# A minibinder against a Bacillota transcriptional regulator

The target is a transcriptional regulator from Bacillota, or possibly one domain of it.

Target sequence: MKTRADIYGHEATELLRIISMYPGLSEKQLCRFYPDREDVTKNLLSHLSRQGRTRQTDTGGYFPYRNDRMETDSGMVRAAWVLLDFIDRAEYHSSSEFPVKIAFFSGGELYEIIHAAAGQEAIASHALRQSRDSGSRRIVLVDSPEQIPLLEFPGITGFCTVDAAGNVSYYKKST

Starting binder sequence: MKMVRFLARKFGSAEEAEEMVRRYRAGDREYLEQYAEPHLIEAIRKEYGLSVEEILEALKRLLQ

The two are predicted to dock like this:
């Protein structure tokens, strides 16, 4: 019989880390981190929930177990879909600080997935100008394409939107 | 060295980085899961071919 540590395994620890970095992700999104192992991932999610390590909301999002209630960040949920488009070539990824939702490295280059919520364009642009020496490549998630002309800062590689089904559409900034 | 610069953002001082290295070398699982970035450290080692000592030296320079 395996020990308790063997039962949870390295994979359960990894999945819990993902849920903790990106609270509110759906089962479908979490399975996309491990595309060849969907059934294993589903079983691990059930196991973590039964052990009280995670909770699932009525809308299906997974959160780490905590004393305080966390609310779903729709910007994070959508940013995770963008990350998943690049997951097969992401050497490292993590949550980051406002206005960056997710940072990831590919080929030693830093990519930042930024959610520029409607009404926050100036605040986000100001914050991102303050880091002018970062050299990062910035993928800017907007709530609608009409925001694109309002966003100006260094490193913009492209803009995107994410629909309710998780489909990502990419746009280039007009010159 | 962009990954090392990113790792350095996690620390407020060189002393904190030295503690992370000490705990990493000791295999302190609880510390690593809560306070260290073992996944980023491993990615740095693979990407740049640096040892943990070399990572610490780079962190100390960035945190001075």
């Amino acid at each position: 019989m395996k020990t308790r540590a063997d039962i949870y395994g390295h994979e359960a620890t990894e999945l819990l880390r993902i849920i903790s970095m990106y609270p509110g992700l759906s089962e479908k999104q979490l399975c996309r981190f491990y595309p060849d192992r969907e059934d294993v991932t589903k079983n691990l999610l059930s196991h973590l929930s039964r052990q009280g390590r995670t909770r699932q909301t009525d809308t299906g999002g997974y959160f780490p177990y905590r004393n305080d209630r966390m609310e779903t960040d729709s910007g994070m949920v959508r940013a995770a879909w963008v990350l998943l488009d690049f997951i097969d070539r992401a050497e490292y990824h993590s949550s980051s600080e406002f206005p960056v939702k997710i940072a990831f490295f590919s080929g030693g280059e830093l990519y930042e997935i930024i959610h520029a919520a409607a009404g926050q364009e100036a605040i986000a642009s100001h914050a991102l100008r303050q880091s002018r020496d970062s050299g990062s490549r910035r993928i800017v998630l907007v709530d609608s394409p009409e925001q694109i002309p309002l966003l100006e800062f260094p490193g913009i590689t492209g803009f995107c939107t994410v629909d309710a089904a998780g489909n990502v559409s990419y746009y280039k900034k007009s010159t | 060295m962009k990954m090392v610069r990113f790792l350095a953002r996690k620390f407020g001082s060189a002393e904190e980085a030295e503690e992370m290295v000490r705990r990493y070398r000791a295999g302190d699982r609880e510390y690593l899961e809560q306070y260290a970035e073992p996944h980023l450290i491993e990615a740095i080692r693979k990407e740049y071919g640096l040892s943990v000592e070399e990572i610490l030296e780079a962190l100390k320079r960035l945190l001075q």

All structures and outcomes described here come from computation, not from measurement.

## Charged side chains facing target Glu109 and Glu91

The first mutant, Lys2Asp/Glu33Gln, is predicted to impair binding severely. In the starting binder, Lys2 forms a salt bridge with target Glu109, and Glu33 rests against target Thr13. The mutant cannot be placed reliably on the target, so its contacts are unknown. An aspartate facing Glu109 could turn attraction into repulsion, but either substitution may be responsible. The starting design is retained.

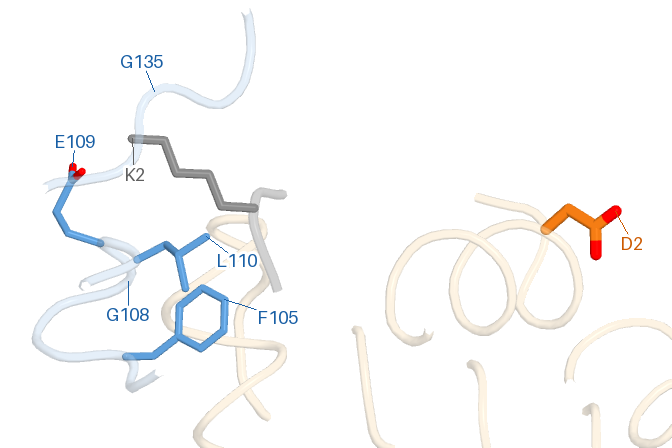
Lys2Asp, overlaid on the earlier design's pose, with the old side chain in gray, the new one in orange and target Phe105, Glu109 and Leu110 among the residues in blue. Throughout, dashed lines are the polar contacts of just the one model drawn; the description keeps to bonds found in a majority of the models.

Glu47His is predicted to improve binding. Glu47, in binder helix 4, holds a negative charge close to that of target Glu91. Histidine instead makes a hydrogen bond to Glu91 and lies against the target loop at Gly107 and Gly108. Relief of the repulsion and the new contacts probably both contribute, and this mutant becomes the best design so far.

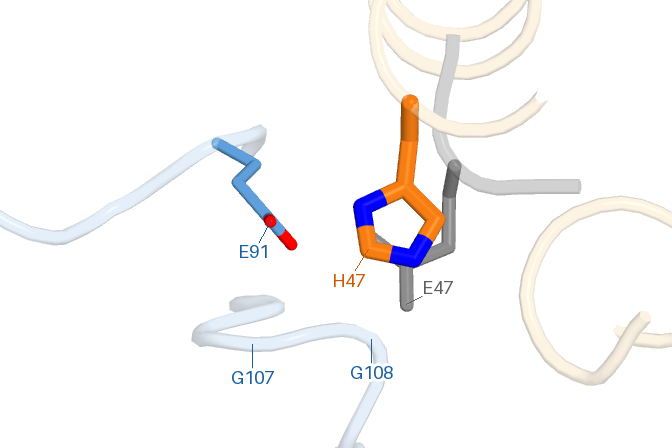
Glu47His beside target Glu91, Gly107 and Gly108.

## Helix 1 and the surface around target Phe105

With Phe6Tyr added, computed binding goes up again, and the substitution is kept. Phe6, in binder helix 1, touches the nonpolar strand residues Ala103, Phe105 and Leu110 of the target. Tyrosine keeps an aromatic ring against Phe105 and Leu110 but loses the Ala103 contact. No hydrogen bond to the target appears for its hydroxyl, so the contacts leave the gain unexplained.

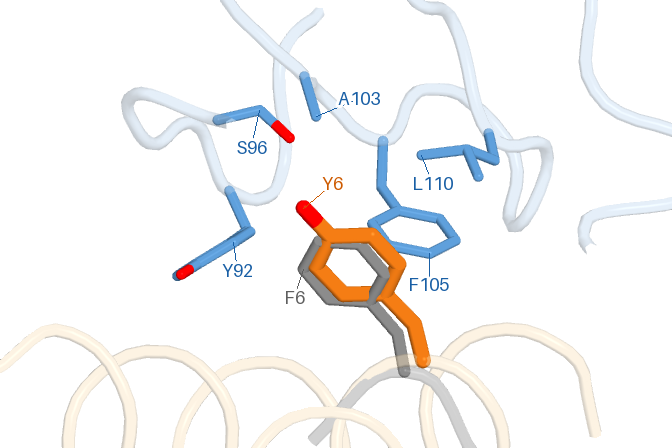
Phe6Tyr with target Tyr92, Ser96, Ala103, Phe105 and Leu110.

Met3Ile/Arg9Asn/Ala43Met is predicted to destabilize the complex greatly and is dropped. In helix 1, isoleucine keeps Met3's contact with target Phe105 but not with Glu91, while the short, neutral Asn9 gives up a salt bridge to target Asp133. In helix 4, Met43 settles against target Tyr92, which alanine only grazes. Elsewhere, binder His47 loses its hydrogen bond to Glu91 and its contact with Gly107, and binder Lys2 no longer lies against Glu109. The disturbance thus spreads, and no single substitution can be blamed.

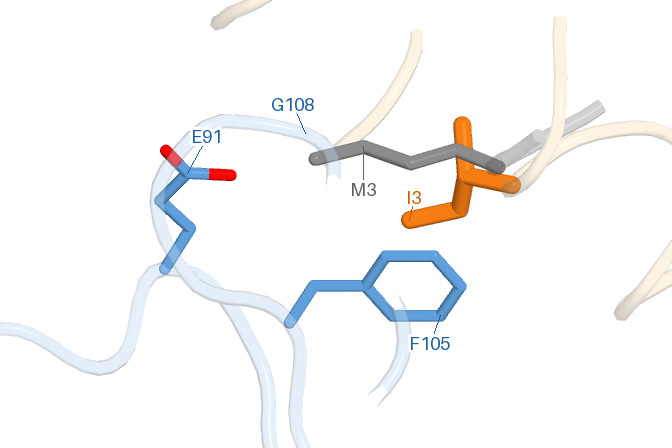
Met3Ile near target Glu91, Phe105 and Gly108.

## Basic side chains facing target Glu91 and Asp133

Arg9Lys/His47Lys is computed to be favorable and becomes the best design so far. Lys9 preserves the salt bridge to target Asp133. Lys47 replaces histidine's hydrogen bond to target Glu91 with a salt bridge, and its chain lies along Glu91 and Gly108. A flexible, fully charged side chain plausibly suits this acidic site better than a mostly neutral ring. The gain comes even though binder His39 loses contact with target Tyr92.

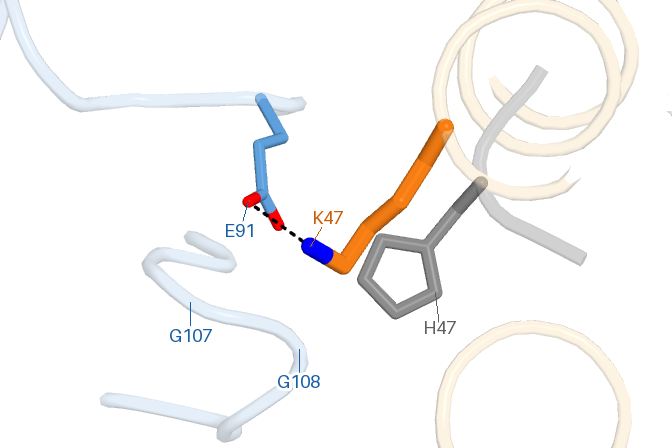
His47Lys beside target Glu91, Gly107 and Gly108.

The reversal Lys9Arg leaves computed binding about the same, and Lys9 stays. In this model the arginine sits near the like charge of target Arg132 instead of pairing with Asp133, which suggests that this salt bridge contributes little. Because the mutant still carries Lys47, it also points to His47Lys as the source of the preceding gain.

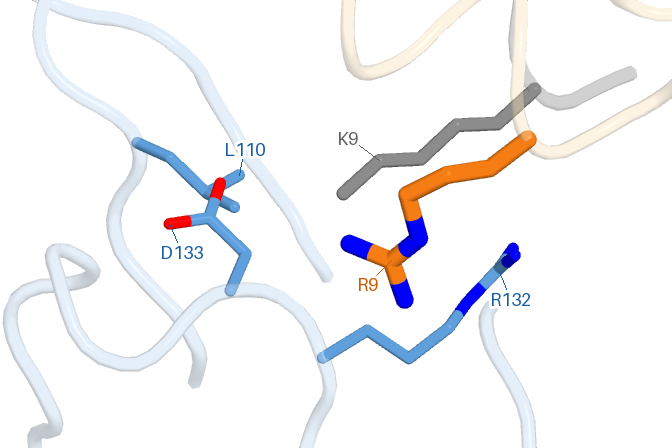
Lys9Arg with target Leu110, Arg132 and Asp133.

## Around target Thr13, Arg17 and Tyr92

His39Tyr is predicted to be harmless but of no benefit, so it is not adopted. His39, in binder helix 4, both leans on target Arg17 and makes a hydrogen bond to it. Tyrosine keeps only the packing, and binder Glu33 loses contact with target Thr13. A ring against the arginine may matter more here than the hydrogen bond.

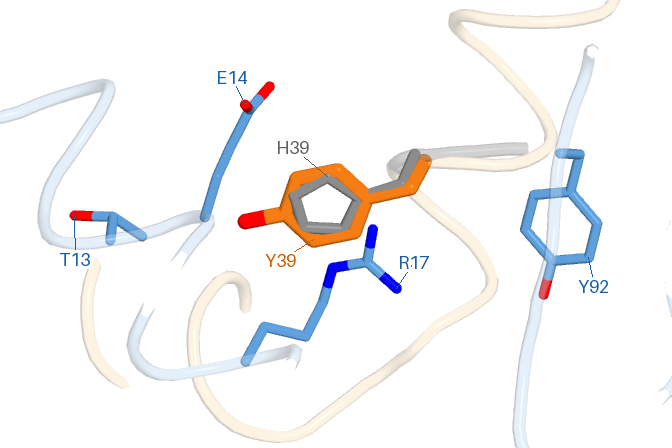
His39Tyr with target Thr13, Glu14, Arg17 and Tyr92.

For Arg29Glu/Ala43Gln, computed binding goes down sharply. Arg29, in binder helix 3, only brushes target Thr13, and glutamate finds no stable partner. Gln43 touches target Glu91, whereas Ala43 in the best design so far touches Tyr92. Binder Met3 and Tyr6 gain contacts with target Glu91 and Ala103, respectively, so the contacts do not readily explain the loss. The charge reversal or the larger polar group at position 43 could be responsible, and neither is kept.

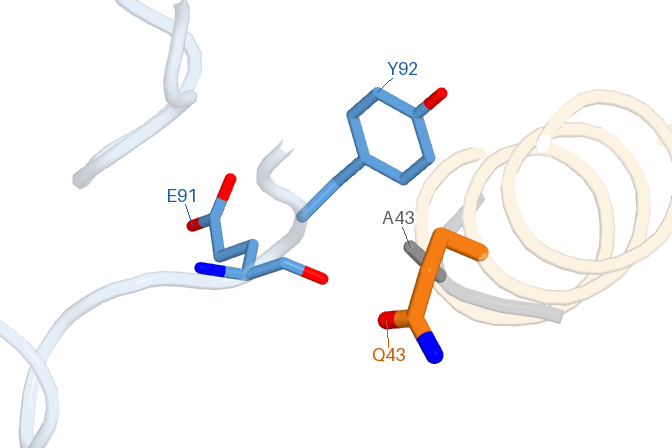
Ala43Gln beside target Glu91 and Tyr92.

## The binder's loops and helices 3 and 4

Gly12Lys/Tyr35Phe/Ile41Leu is predicted to stabilize the complex, and all three substitutions are carried forward. Position 12, in a loop, and position 41, in helix 4, make no lasting contact with the target before or after. Loop residue 35 merely skims target Arg17 with either ring. The contacts do not account for the gain, which might arise from an effect on the binder's own fold.

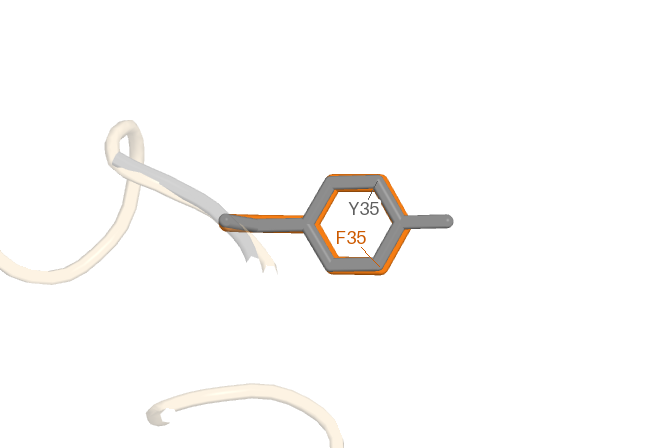
Tyr35Phe, with no target residue near enough to be drawn.

Lys47Gln is predicted to impair binding. Glutamine still touches target Glu91, but the salt bridge and the contact with target Gly108 disappear. Together with the glutamate and histidine seen at this position, the result suggests that a positive charge serves better than polarity alone. Lys47 remains.

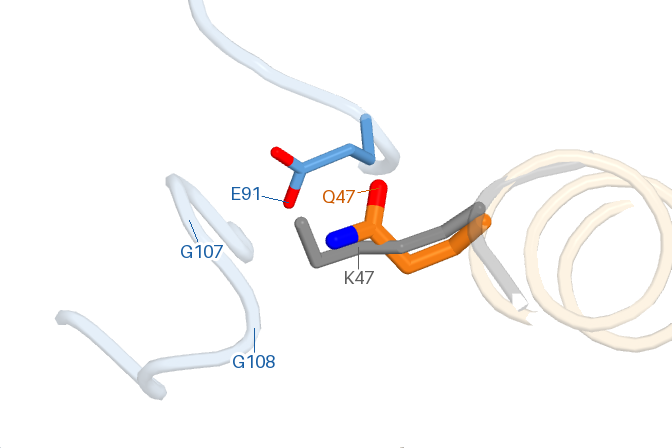
Lys47Gln beside target Glu91, Gly107 and Gly108.

Arg29Lys/Glu33Gln/Leu40Arg is computed to be highly unfavorable and is set aside. In the best design so far, Arg29 contacts target Ala5, Glu33 rests on target Thr13 and forms a salt bridge with Arg53, and Leu40 lies against target Tyr92. No dependable binding geometry emerges for the mutant. Neutralizing Glu33 would remove an ion pair, and Arg40 would put a charge in place of a nonpolar contact, but these effects cannot be separated.

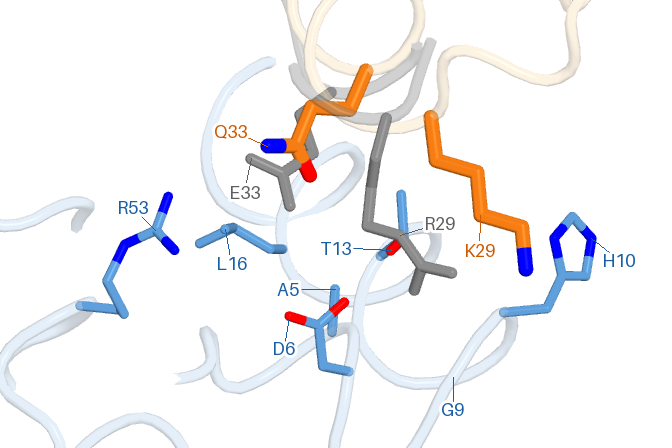
Glu33Gln and Arg29Lys, overlaid on the earlier design's pose, with target residues including Ala5, Thr13, Leu16 and Arg53.

## Across the target's strands

Tyr6Phe/Leu40Glu/Arg45Met is predicted to be very harmful and is not kept. Phe6 regains target Ala103 alongside Phe105 and Leu110, Glu40 still touches target Tyr92, and position 45 in helix 4 has no consistent partner either way. New hydrogen bonds join binder Lys10 to target Ser94 and binder Gln34 to target Arg66, while binder Lys2 loses its packing against Glu109. Undoing the earlier Phe6Tyr gain probably costs something, as may placing a carboxylate against an aromatic ring.

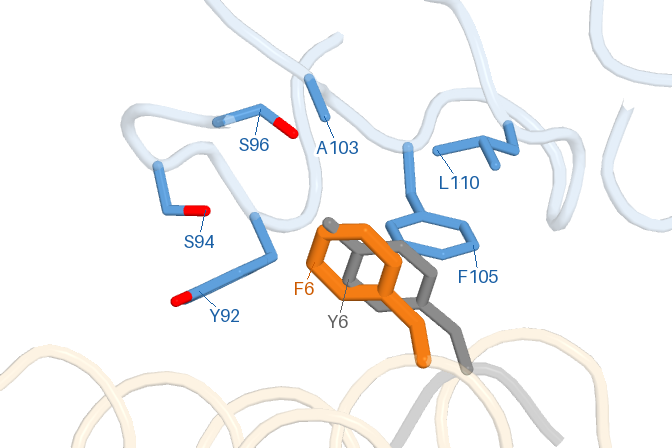
Tyr6Phe with target residues including Tyr92, Ala103, Phe105 and Leu110.

Computed binding also falls steeply with Met3His/Tyr6Phe/Glu33Leu, which is discarded. Its position on the target is too uncertain to assign contacts. Histidine makes the binder more polar where Met3 meets target Phe105, position 6 loses its hydroxyl, and leucine cannot form Glu33's salt bridge to target Arg53. All three mutants that replace Glu33 lack a reliable placement, which implicates this residue, although none changes it alone.

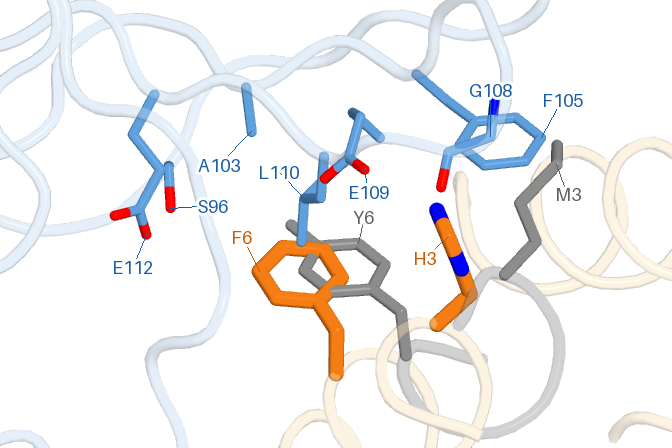
Tyr6Phe and Met3His with target residues including Ala103, Phe105, Glu109 and Leu110.

Met3Ile/Lys47Gln is predicted to destabilize the complex greatly, so the best design so far stands. Gln47 again touches target Glu91 without the salt bridge or the Gly108 contact. Since Lys47Gln alone is less damaging, Met3Ile appears to add a penalty of its own. Both methionine and isoleucine reach target Phe105, but the shorter, β-branched isoleucine may fit it less well.

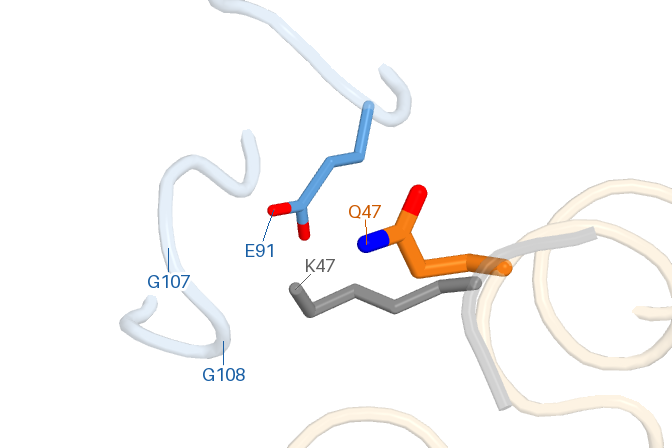
Lys47Gln in the double mutant, with target Glu91, Gly107 and Gly108.

Lys2Asn/Met3Tyr/Ala43Val is computed to be roughly neutral and is not adopted. Asn2 trades the salt bridge with target Glu109 for a hydrogen bond to the backbone of Gly108. Tyr3 keeps the Phe105 contact, adds Gly108 and makes a hydrogen bond to target Glu91. Binder Val43, Ala36 and His39 close in on target Tyr92, and binder Glu33 gains a backbone-to-backbone hydrogen bond with target Arg17. Meanwhile, His39 loses its hydrogen bond to Arg17, and binder Lys47 its packing against Glu91. Gains and losses seem to cancel, so Lys2 and Met3 are replaceable in this combination.

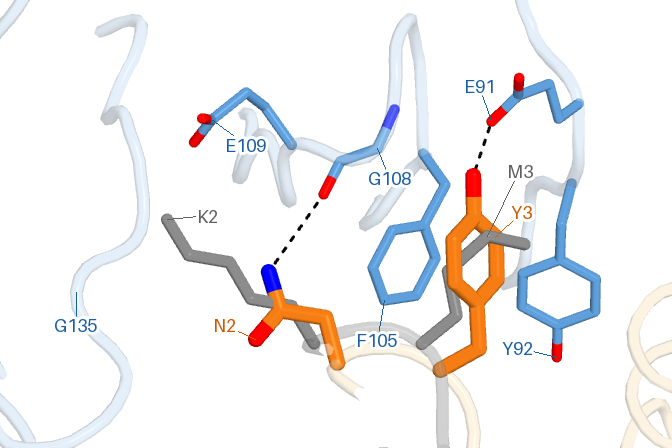
Met3Tyr and Lys2Asn with target residues including Glu91, Phe105, Gly108 and Glu109.

Lys2Met/Leu40Gly is predicted to impair binding severely and is rejected. Met2 leaves target Glu109 for Phe105, Leu110 and Gly135, while Gly40 scarcely reaches target Tyr92. Binder Tyr6 gains contacts with Tyr92 and Ala103, and binder Lys9 with Asp133. These additions apparently cannot offset the lost salt bridge and leucine side chain, and glycine may also weaken helix 4.

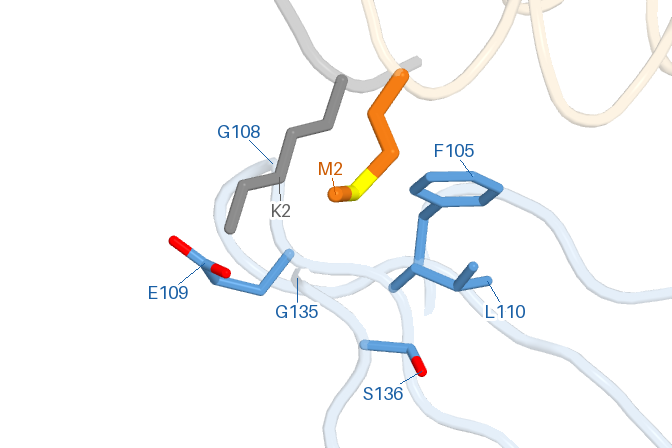
Lys2Met with target residues including Phe105, Glu109, Leu110 and Gly135.

## The interface as a whole

The best design overall carries Phe6Tyr/Arg9Lys/Gly12Lys/Tyr35Phe/Ile41Leu/Glu47Lys. It is predicted to bind far better than the starting design, and its interface is modelled with confidence.

Final binder sequence: MKMVRYLAKKFKSAEEAEEMVRRYRAGDREYLEQFAEPHLLEAIRKKYGLSVEEILEALKRLLQ

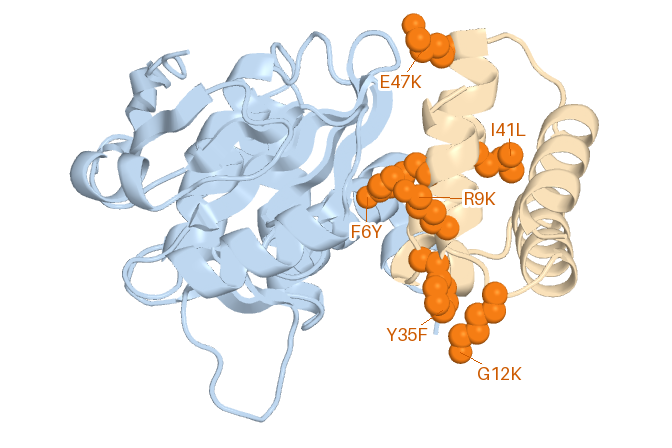
The whole final complex, with the target in pale blue, the binder in pale orange and the side chains that differ from the start as orange spheres.

The predictions favor a binder that covers the target's nonpolar strand residues and complements the charges around them. Single substitutions give the clearest preferences: lysine at binder position 47, opposite target Glu91, and tyrosine over phenylalanine at position 6, against target Phe105 and Leu110. Position 39 accepts either histidine or tyrosine against target Arg17.

Combined substitutions suggest, less firmly, an acid at binder position 33 for target Arg53, leucine at 40 for target Tyr92, methionine at 3 for target Phe105 and lysine at 2 for target Glu109. Asn2 and Tyr3, together with Val43, offer a comparable alternative.

The predictions disfavor an acid or a neutral amide at position 47 and isoleucine at 3. They also caution against replacing Glu33, putting a charged residue or glycine at 40, or putting aspartate or methionine at 2. Additional contacts alone do not ensure better computed binding, which appears to depend more on matching each side chain to the charge and shape of its site.